The starting design was an 84-residue minibinder directed at a phage protein of the HK97 gp10 family. All structures and binding outcomes described here were predicted by computer, and none came from an assay.

Target sequence: MPASFEVEGLAQIQKRIEKLGKQGRRIENDAIQAGAKIVAERMRREVPVSNIDHLHIRDDIHVPKTKRQQGIAYAEVGPGQETAWRARFLEFGTVKMAPRPFISKAGELSRNKALEAIKQELRKGLGL

Starting design: DEEEEVEELEEEAEELQEEVAEGMKKGKKLGKKEIEELIEAIEDLLVALMDAYFKLSNKKGEKIPIALNSPLFDAKLKAAKALQ

Modelled complex:
């Protein structure tokens, strides 16, 4: 029994670790997406909207799919590729235009609410 | 310095991960209260790291990352499952 159990126990432990990892990735993604949506909503409220008939930055602010790199799971919230160049000019300014840092402002204003939403999703995923 | 704060918190995260791994070894089982204390410490550190990642990204300014330290969260998940 001990030797047989140890062999089967090792395989069972490896399967549990794999299942735990998949559960964790889902919970992680749900938490990150919840926080990212709160930041995106604030960013849409903070960005200046022009009268020019073009794609507005507000309408190009996206919550991307969660990425994983170097032990960090993350989603980067901000203007999409089509408006990023205009957003950069607003955020940092130019030699002729003072900065209007809506991205940084949205991050600051939504920080606590985003952290609370993430905490709630992490607890919900664990059944607490 | 925001980069230094992240590095210090990630080092603490590795220490908590090791503590969970030690507590989950066969023949060594933490009591229910000790596991609950570990979970609370991990939650506090996950929030502190997430806030530190926020502050670091504000310096760069082009996008706001929402980020979780996956190994630390995995340690929390292991500890929480041990209670259930």
């Amino acid at each position: 029994m001990p030797a047989s159990f140890e062999v089967e126990g090792l395989a069972q432990i490896q399967k549990r670790i794999e299942k735990l990892g998949k559960q964790g990735r889902r919970i992680e993604n749900d938490a990150i997406q919840a926080g990212a949506k709160i930041v995106a909503e604030r960013m849409r409220r903070e960005v200046p909207v022009s009268n020019i008939d073009h794609l507005h930055i507000r309408d190009d602010i996206h919550v991307p799919k969660t990425k994983r790199q170097q032990g960090i799971a993350y989603a980067e919230v901000g203007p999409g590729q089509e408006t990023a160049w205009r957003a950069r000019f607003l955020e940092f300014g130019t030699v002729k235009m003072a900065p209007r840092p809506f991205i940084s402002k949205a991050g600051e204003l939504s920080r606590n609410k985003a952290l609370e939403a993430i905490k709630q999703e992490l607890r919900k995923g664990l059944g607490l | 310095d925001e980069e230094e704060e992240v590095e210090e918190l990630e080092e603490e995260a590795e220490e908590l991960q090791e503590e969970v791994a030690e507590g989950m070894k066969k023949g060594k089982k933490l009591g229910k209260k000790e596991i609950e204390e570990l979970i609370e410490a991990i939650e506090d550190l996950l929030v502190a790291l997430m806030d530190a990642y926020f502050k670091l990204s504000n310096k760069k300014g082009e996008k706001i990352p929402i980020a979780l330290n996956s190994p630390l969260f995995d340690a929390k998940l292991k500890a929480a499952k041990a209670l259930q």

The binder laid a short strand against a target strand, with backbone hydrogen bonds from its Ile64, Ile66 and Leu68 to target Val77, Ala75 and Ala73. Its second and third helices covered a hydrophobic surface that included target Leu115, Ile118, Leu122 and Leu126. Salt bridges joined binder Glu43, Asp51, Glu62 and Asp74 to target Arg123, Arg111, Arg88 and Arg25, respectively. Each trial modified the best design so far, called the template.

## Trial 1: Lys60

The first mutation put arginine in place of binder Lys60, a second-helix residue that grazed target Phe92. Relative to the template, it gave an equivalent predicted binder and was not kept. Arginine stayed just as peripheral, which probably explains why the choice of positive side chain mattered little.

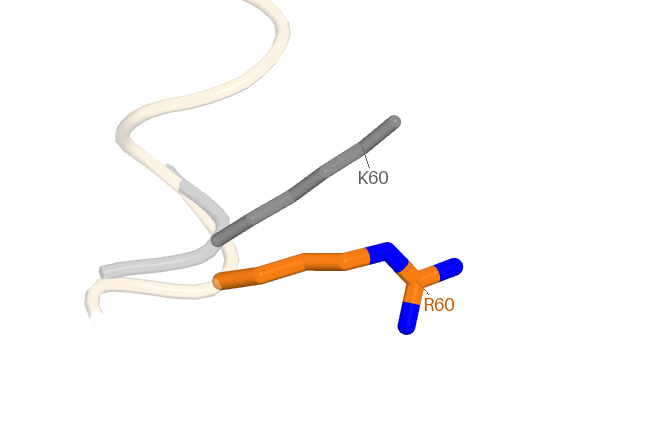
Arginine (orange) in place of binder Lys60 (gray), with no target residue, blue in other close-ups, near enough to be drawn. Dashes in these pictures mark polar contacts in a single prediction; the text goes by what most predictions agree on, which may be fewer bonds.

## Trial 2: Phe54

Tryptophan was tried in place of binder Phe54, which reached only lightly from the second helix to target Gly107 and Arg111. In silico, affinity improved, and the variant became the template.

Trp54 packed against target Val39, Gly107, Arg111 and Ala114, while binder Ile64 exchanged its contact with target Gly107 for one with Met43. In this template, the larger ring probably filled space that phenylalanine had left open.

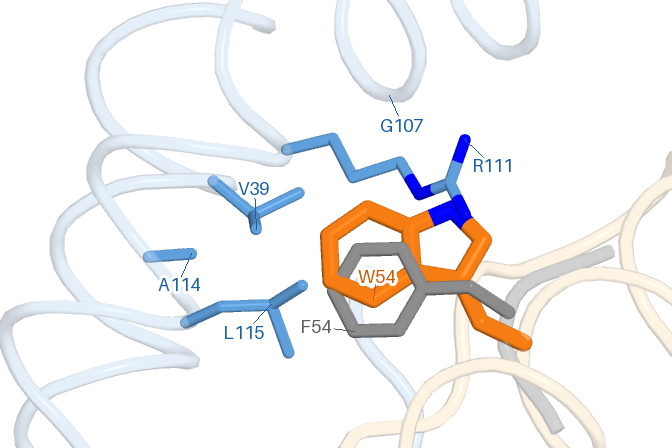
Tryptophan in place of binder Phe54, with target Val39, Gly107, Arg111, Ala114 and Leu115.

## Trial 3: Glu10, Lys63 and Ala67

The binder received tyrosine in place of Glu10, arginine in place of Lys63 and threonine in place of Ala67. Glu10, in the first helix, had brushed target Ile72; Lys63, in a loop, had lain along target Glu76, Val77 and Gly78; and Ala67, in the strand, had met target Tyr74. The variant was predicted to bind worse and was dropped.

Tyr10 found no stable contact. Arg63 lost target Gly78 but hydrogen-bonded to the backbone of Pro79, and Thr67 added target Ile72. The decline could not be assigned to any one mutation.

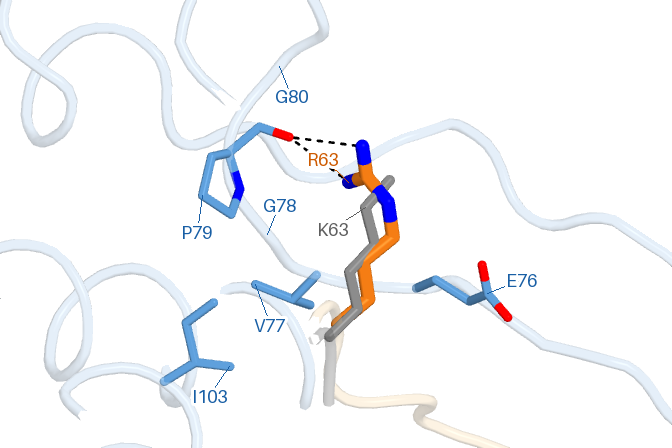
Arginine in place of binder Lys63, with target Glu76, Val77, Gly78 and Pro79.

## Trial 4: Glu10

Arginine in place of binder Glu10 reversed the charge of a residue that only skimmed target Ile72. Its computed effect was to reduce binding sharply, so the template stood.

Arg10 made no lasting contact with the target, and the contacts do not explain so large a loss. A positive charge may have been unfavorable near this basic target, or may have disturbed the binder's own helices.

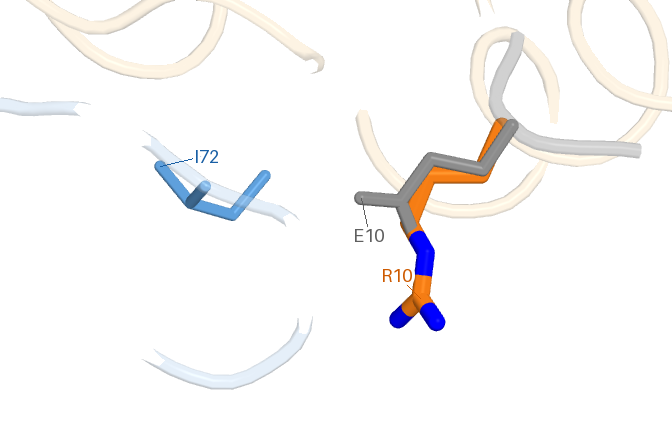
Arginine in place of binder Glu10, with target Ile72.

## Trial 5: Asn69

Glycine was put in place of Asn69, which ended the binder's strand and lightly touched target Gly71 and Ile72. The mutation greatly hindered predicted binding and was discarded.

The variant could not be placed reliably on the target. Because glycine makes a backbone more flexible, it may have loosened the segment in which binder Leu68 and Ser70 hydrogen-bonded to the target.

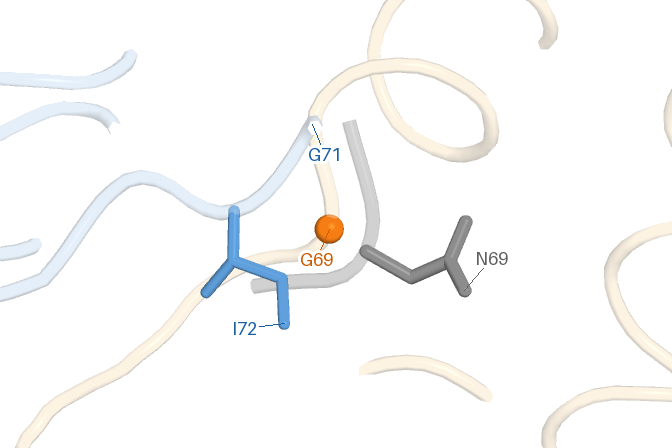
Glycine in place of binder Asn69, with target Gly71 and Ile72.

## Trial 6: Lys76

In the binder's third helix, arginine was tested in place of Lys76, which rested on target Leu126. The result was modelled as an equivalent binder, and the template was retained.

Arg76 still reached target Leu126 but sat near the like charge of Arg123, and the binder's strand lost contact with target Ile118 and Leu122. These changes apparently cost little.

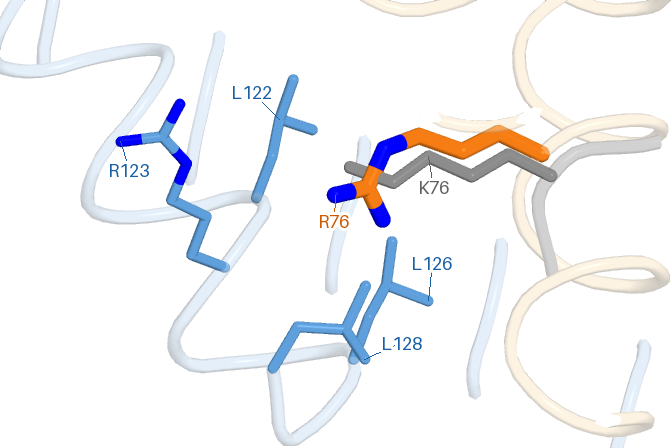
Arginine in place of binder Lys76, with target Leu122, Arg123, Leu126 and Leu128.

## Trial 7: Phe73

This trial put lysine in place of binder Phe73, a third-helix residue seated among target Gly24, Ile27, Glu28 and Leu122. Computed affinity declined steeply, and the mutation was rejected.

No dependable model of the complex emerged. The site probably needed a broad nonpolar ring, whose packing a flexible, charged chain could not reproduce.

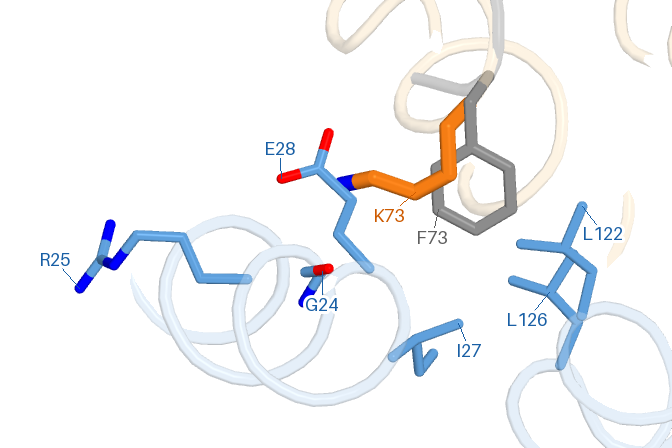
Lysine in place of binder Phe73, with target Gly24, Ile27, Glu28 and Leu122.

## Trial 8: Glu62

Aspartate in place of binder Glu62 shortened a loop side chain that formed a salt bridge with target Arg88 and leaned on Phe92. The variant was expected to bind about equally and was not adopted.

Asp62 gave up target Phe92 but kept the salt bridge and packed against Arg88. Either acid therefore seemed able to supply the charge pairing.

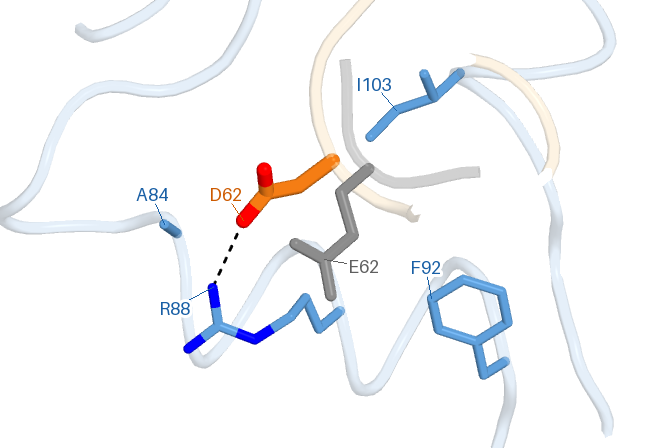
Aspartate in place of binder Glu62, with target Ala84, Arg88, Phe92 and Ile103.

## Trial 9: Asp51, Trp54 and Ala67

Three binder mutations were combined: glutamine in place of Asp51, tyrosine in place of Trp54 and tryptophan in place of Ala67. On the target, the aspartate had paired with Arg111, the tryptophan had covered Val39, Gly107, Arg111 and Ala114, and the alanine had touched Tyr74. Their joint effect was to reduce predicted binding greatly, and none was kept.

Gln51 traded the salt bridge for packing against target Leu115, Tyr54 made only glancing contacts, and Trp67 lay across target Ile72 and Tyr74. Lost packing at position 54 or added bulk at 67 may have contributed, but neither was isolated.

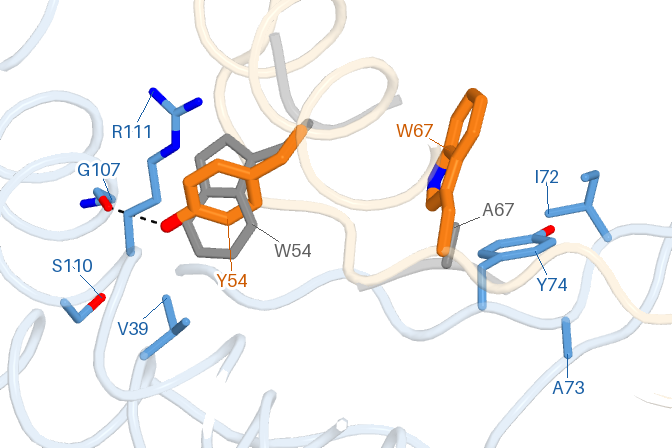
Tyrosine in place of binder Trp54 and tryptophan in place of binder Ala67, with target Val39, Ile72, Tyr74, Gly107 and Arg111.

## Trial 10: Asp51

Glutamate was introduced in place of binder Asp51, the second-helix partner of target Arg111. The mutation was neutral for predicted binding, leaving the template unchanged.

Glu51 lost the salt bridge and rested on target Leu115 instead. Either the bridge contributed little or the new packing offset it, so its loss alone was unlikely to explain the previous trial.

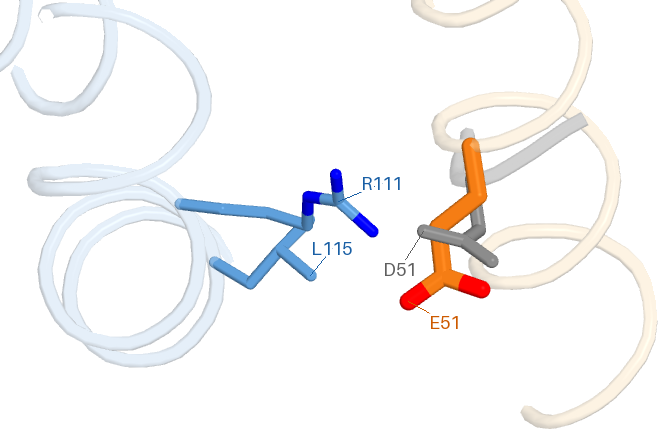
Glutamate in place of binder Asp51, with target Arg111 and Leu115.

## Trial 11: Tyr53, Lys63 and Leu68

The binder took serine in place of Tyr53, serine in place of Lys63 and methionine in place of Leu68. Tyr53, in the second helix, had contacted target Ile72; Lys63 had spanned target Glu76 to Gly78; and Leu68 had met target Glu28, Ile32 and Leu122. Together the mutations made a poorer predicted binder and were set aside.

Met68 preserved the leucine's contacts, whereas Ser53 had no steady partner and Ser63 retained only target Glu76. The short serines were the likelier cause, although neither was tested alone.

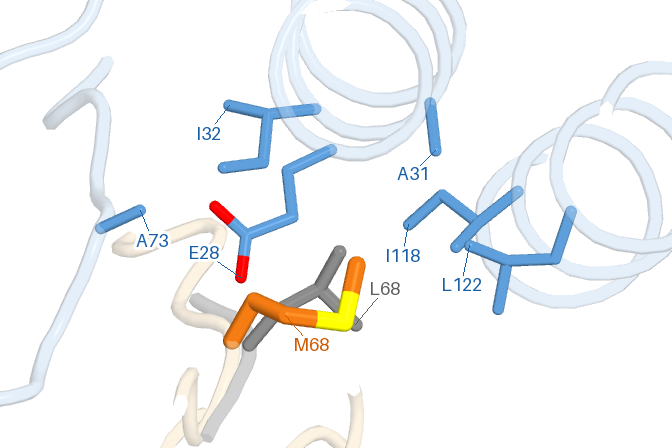
Methionine in place of binder Leu68, with target Glu28, Ile32, Ala73 and Leu122.

## Trial 12: Leu77

Phenylalanine was tried in place of binder Leu77, which extended from the third helix to target Leu20 and Leu126. In silico, affinity improved, and this variant, which also carried Trp54, became the template.

Phe77 packed against target Gln23 and Leu126, and binder Ile39 and Ala80 both gained contact with target Leu128. The larger ring may have helped seat the helices against the target's hydrophobic C-terminal end.

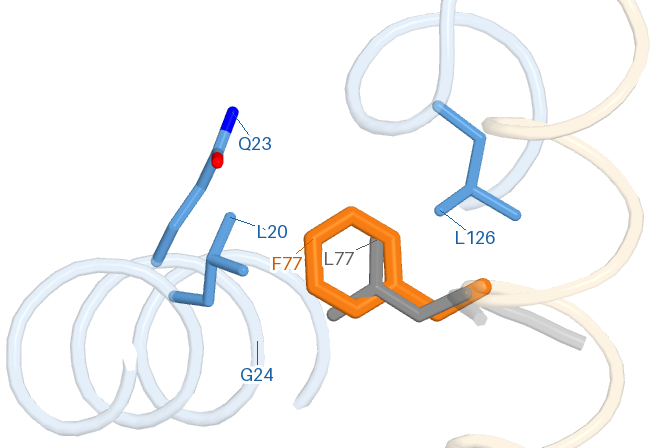
Phenylalanine in place of binder Leu77, with target Leu20, Gln23, Gly24 and Leu126.

## Trial 13: Met50

Leucine in place of binder Met50 altered a second-helix residue lying on target Leu115 and Ile118. The variant was predicted to bind about as well as the template and was not carried forward. Leu50 reached only target Leu115, suggesting that a shorter hydrophobic side chain sufficed.

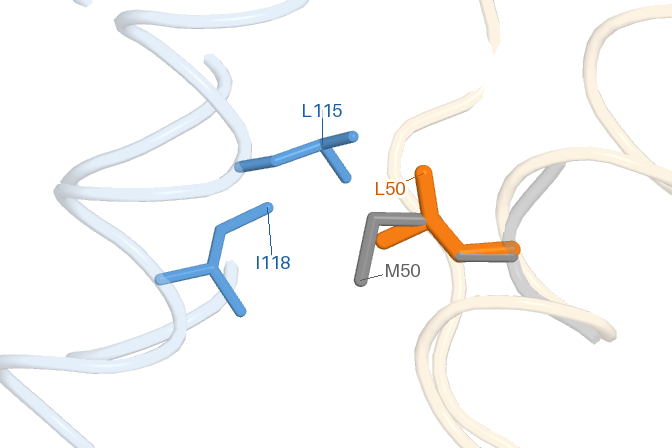
Leucine in place of binder Met50, with target Leu115 and Ile118.

## Trial 14: Glu43

Isoleucine was put in place of binder Glu43, a second-helix residue that packed against target Lys119 and formed a salt bridge with Arg123. The effect was a large reduction in modelled binding, and the template stood.

Ile43 touched target Leu122, Arg123 and Leu126, and binder Glu40 took over the salt bridge. Elsewhere, binder Met50, Ile64 and Ala67 lost target Leu115, Met43 and Tyr74, respectively. The acid probably helped position the binder against this basic patch in a way that extra hydrophobic contact could not replace.

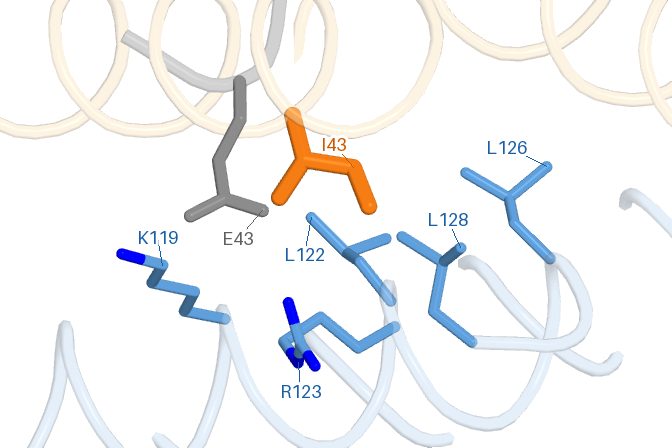
Isoleucine in place of binder Glu43, with target Lys119, Leu122, Arg123 and Leu126.

## Trial 15: Glu43, Ala67 and Gln84

This binder carried alanine in place of Glu43, leucine in place of Ala67 and aspartate in place of the terminal Gln84. On the target, the glutamate had engaged Lys119 and Arg123, the alanine had met Tyr74, and the glutamine had grazed Leu126. The combination severely hindered predicted binding and was discarded.

The binder's placement was too uncertain for contacts to be assigned. Removal of Glu43 was a plausible cause, given the preceding trial, but the other mutations could also have contributed.

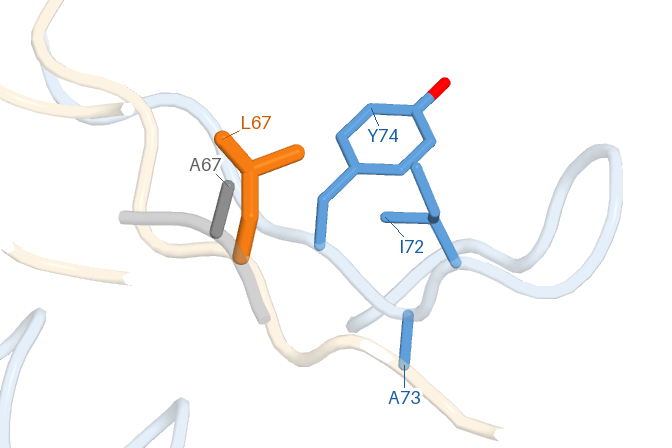
Leucine in place of binder Ala67, with target Ile72, Ala73 and Tyr74.

## Trial 16: Ile64

Lysine was tested in place of binder Ile64, which pointed from the strand into target Val39, Met43 and Ile103. Relative to the template, it made a far poorer predicted binder and was rejected.

Lys64 kept the backbone hydrogen bond to target Val77 but packed only against Ile103. Strand pairing apparently could not make up for placing a charge in a hydrophobic pocket.

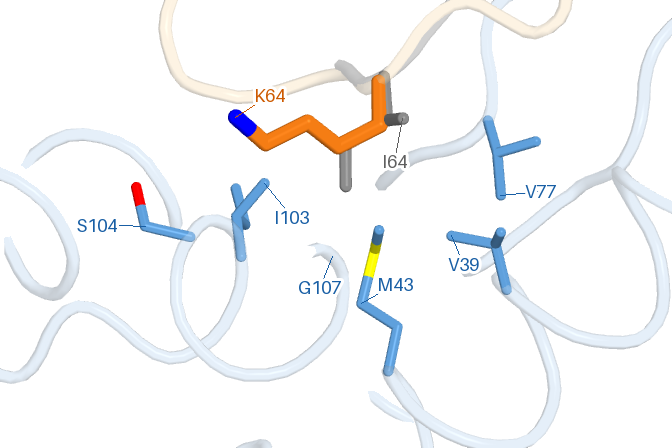
Lysine in place of binder Ile64, with target Val39, Met43, Val77 and Ile103.

## Trial 17: Trp54, Lys76 and Gln84

The binder received glutamine in place of Trp54, methionine in place of Lys76 and asparagine in place of Gln84. In this template, Trp54 packed only against target Gly107, while Lys76 rested on target Leu126 and Gln84 brushed it. Computed affinity improved, and all three mutations were kept.

Neither Gln54 nor Asn84 held a steady contact. Met76 stayed on target Leu126, which binder Ala80 now also reached. Methionine may have suited this leucine better than lysine did, and the tryptophan had little packing left to lose, but no single mutation could be credited.

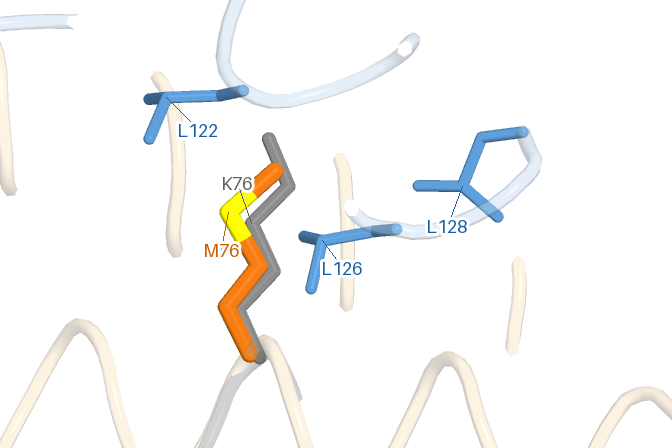
Methionine in place of binder Lys76, with target Leu122, Leu126 and Leu128.

## Final design and target preferences

The best design came from trial 17 and differed from the start by Gln54, Met76, Phe77 and Asn84. It was predicted to bind far better than the starting design, with a confidently modelled interface.

Final design: DEEEEVEELEEEAEELQEEVAEGMKKGKKLGKKEIEELIEAIEDLLVALMDAYQKLSNKKGEKIPIALNSPLFDAMFKAAKALN

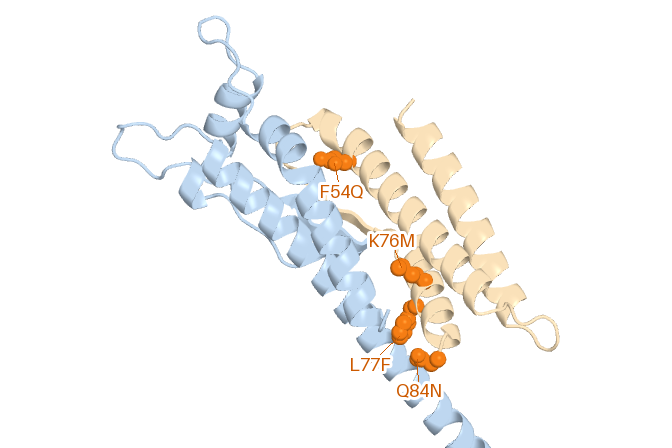
The final complex, with the target in pale blue, the binder in pale orange and side chains that differ from the start as orange spheres.

The predictions favored a binder strand paired with the target's strand and anchored by hydrophobic side chains at binder positions 64, 66 and 68, with the clearest evidence for Ile64. They also favored a nonpolar face on the third helix, where Phe73 and Phe77, perhaps aided by Met76, covered target Leu20, Ile27, Leu122 and Leu126. An acid was preferred at binder position 43, opposite target Lys119 and Arg123. Either acid served at binder positions 51 and 62, and methionine or leucine at 50, while tryptophan at 54 helped one template but was later dispensable.

The predictions disfavored lysine at binder positions 64 and 73, glycine at 69, arginine at 10 and loss of the acid at 43. Larger residues at 67 and serines at 53 and 63 also warrant caution, although they appeared only in combinations, each predicted to bind worse.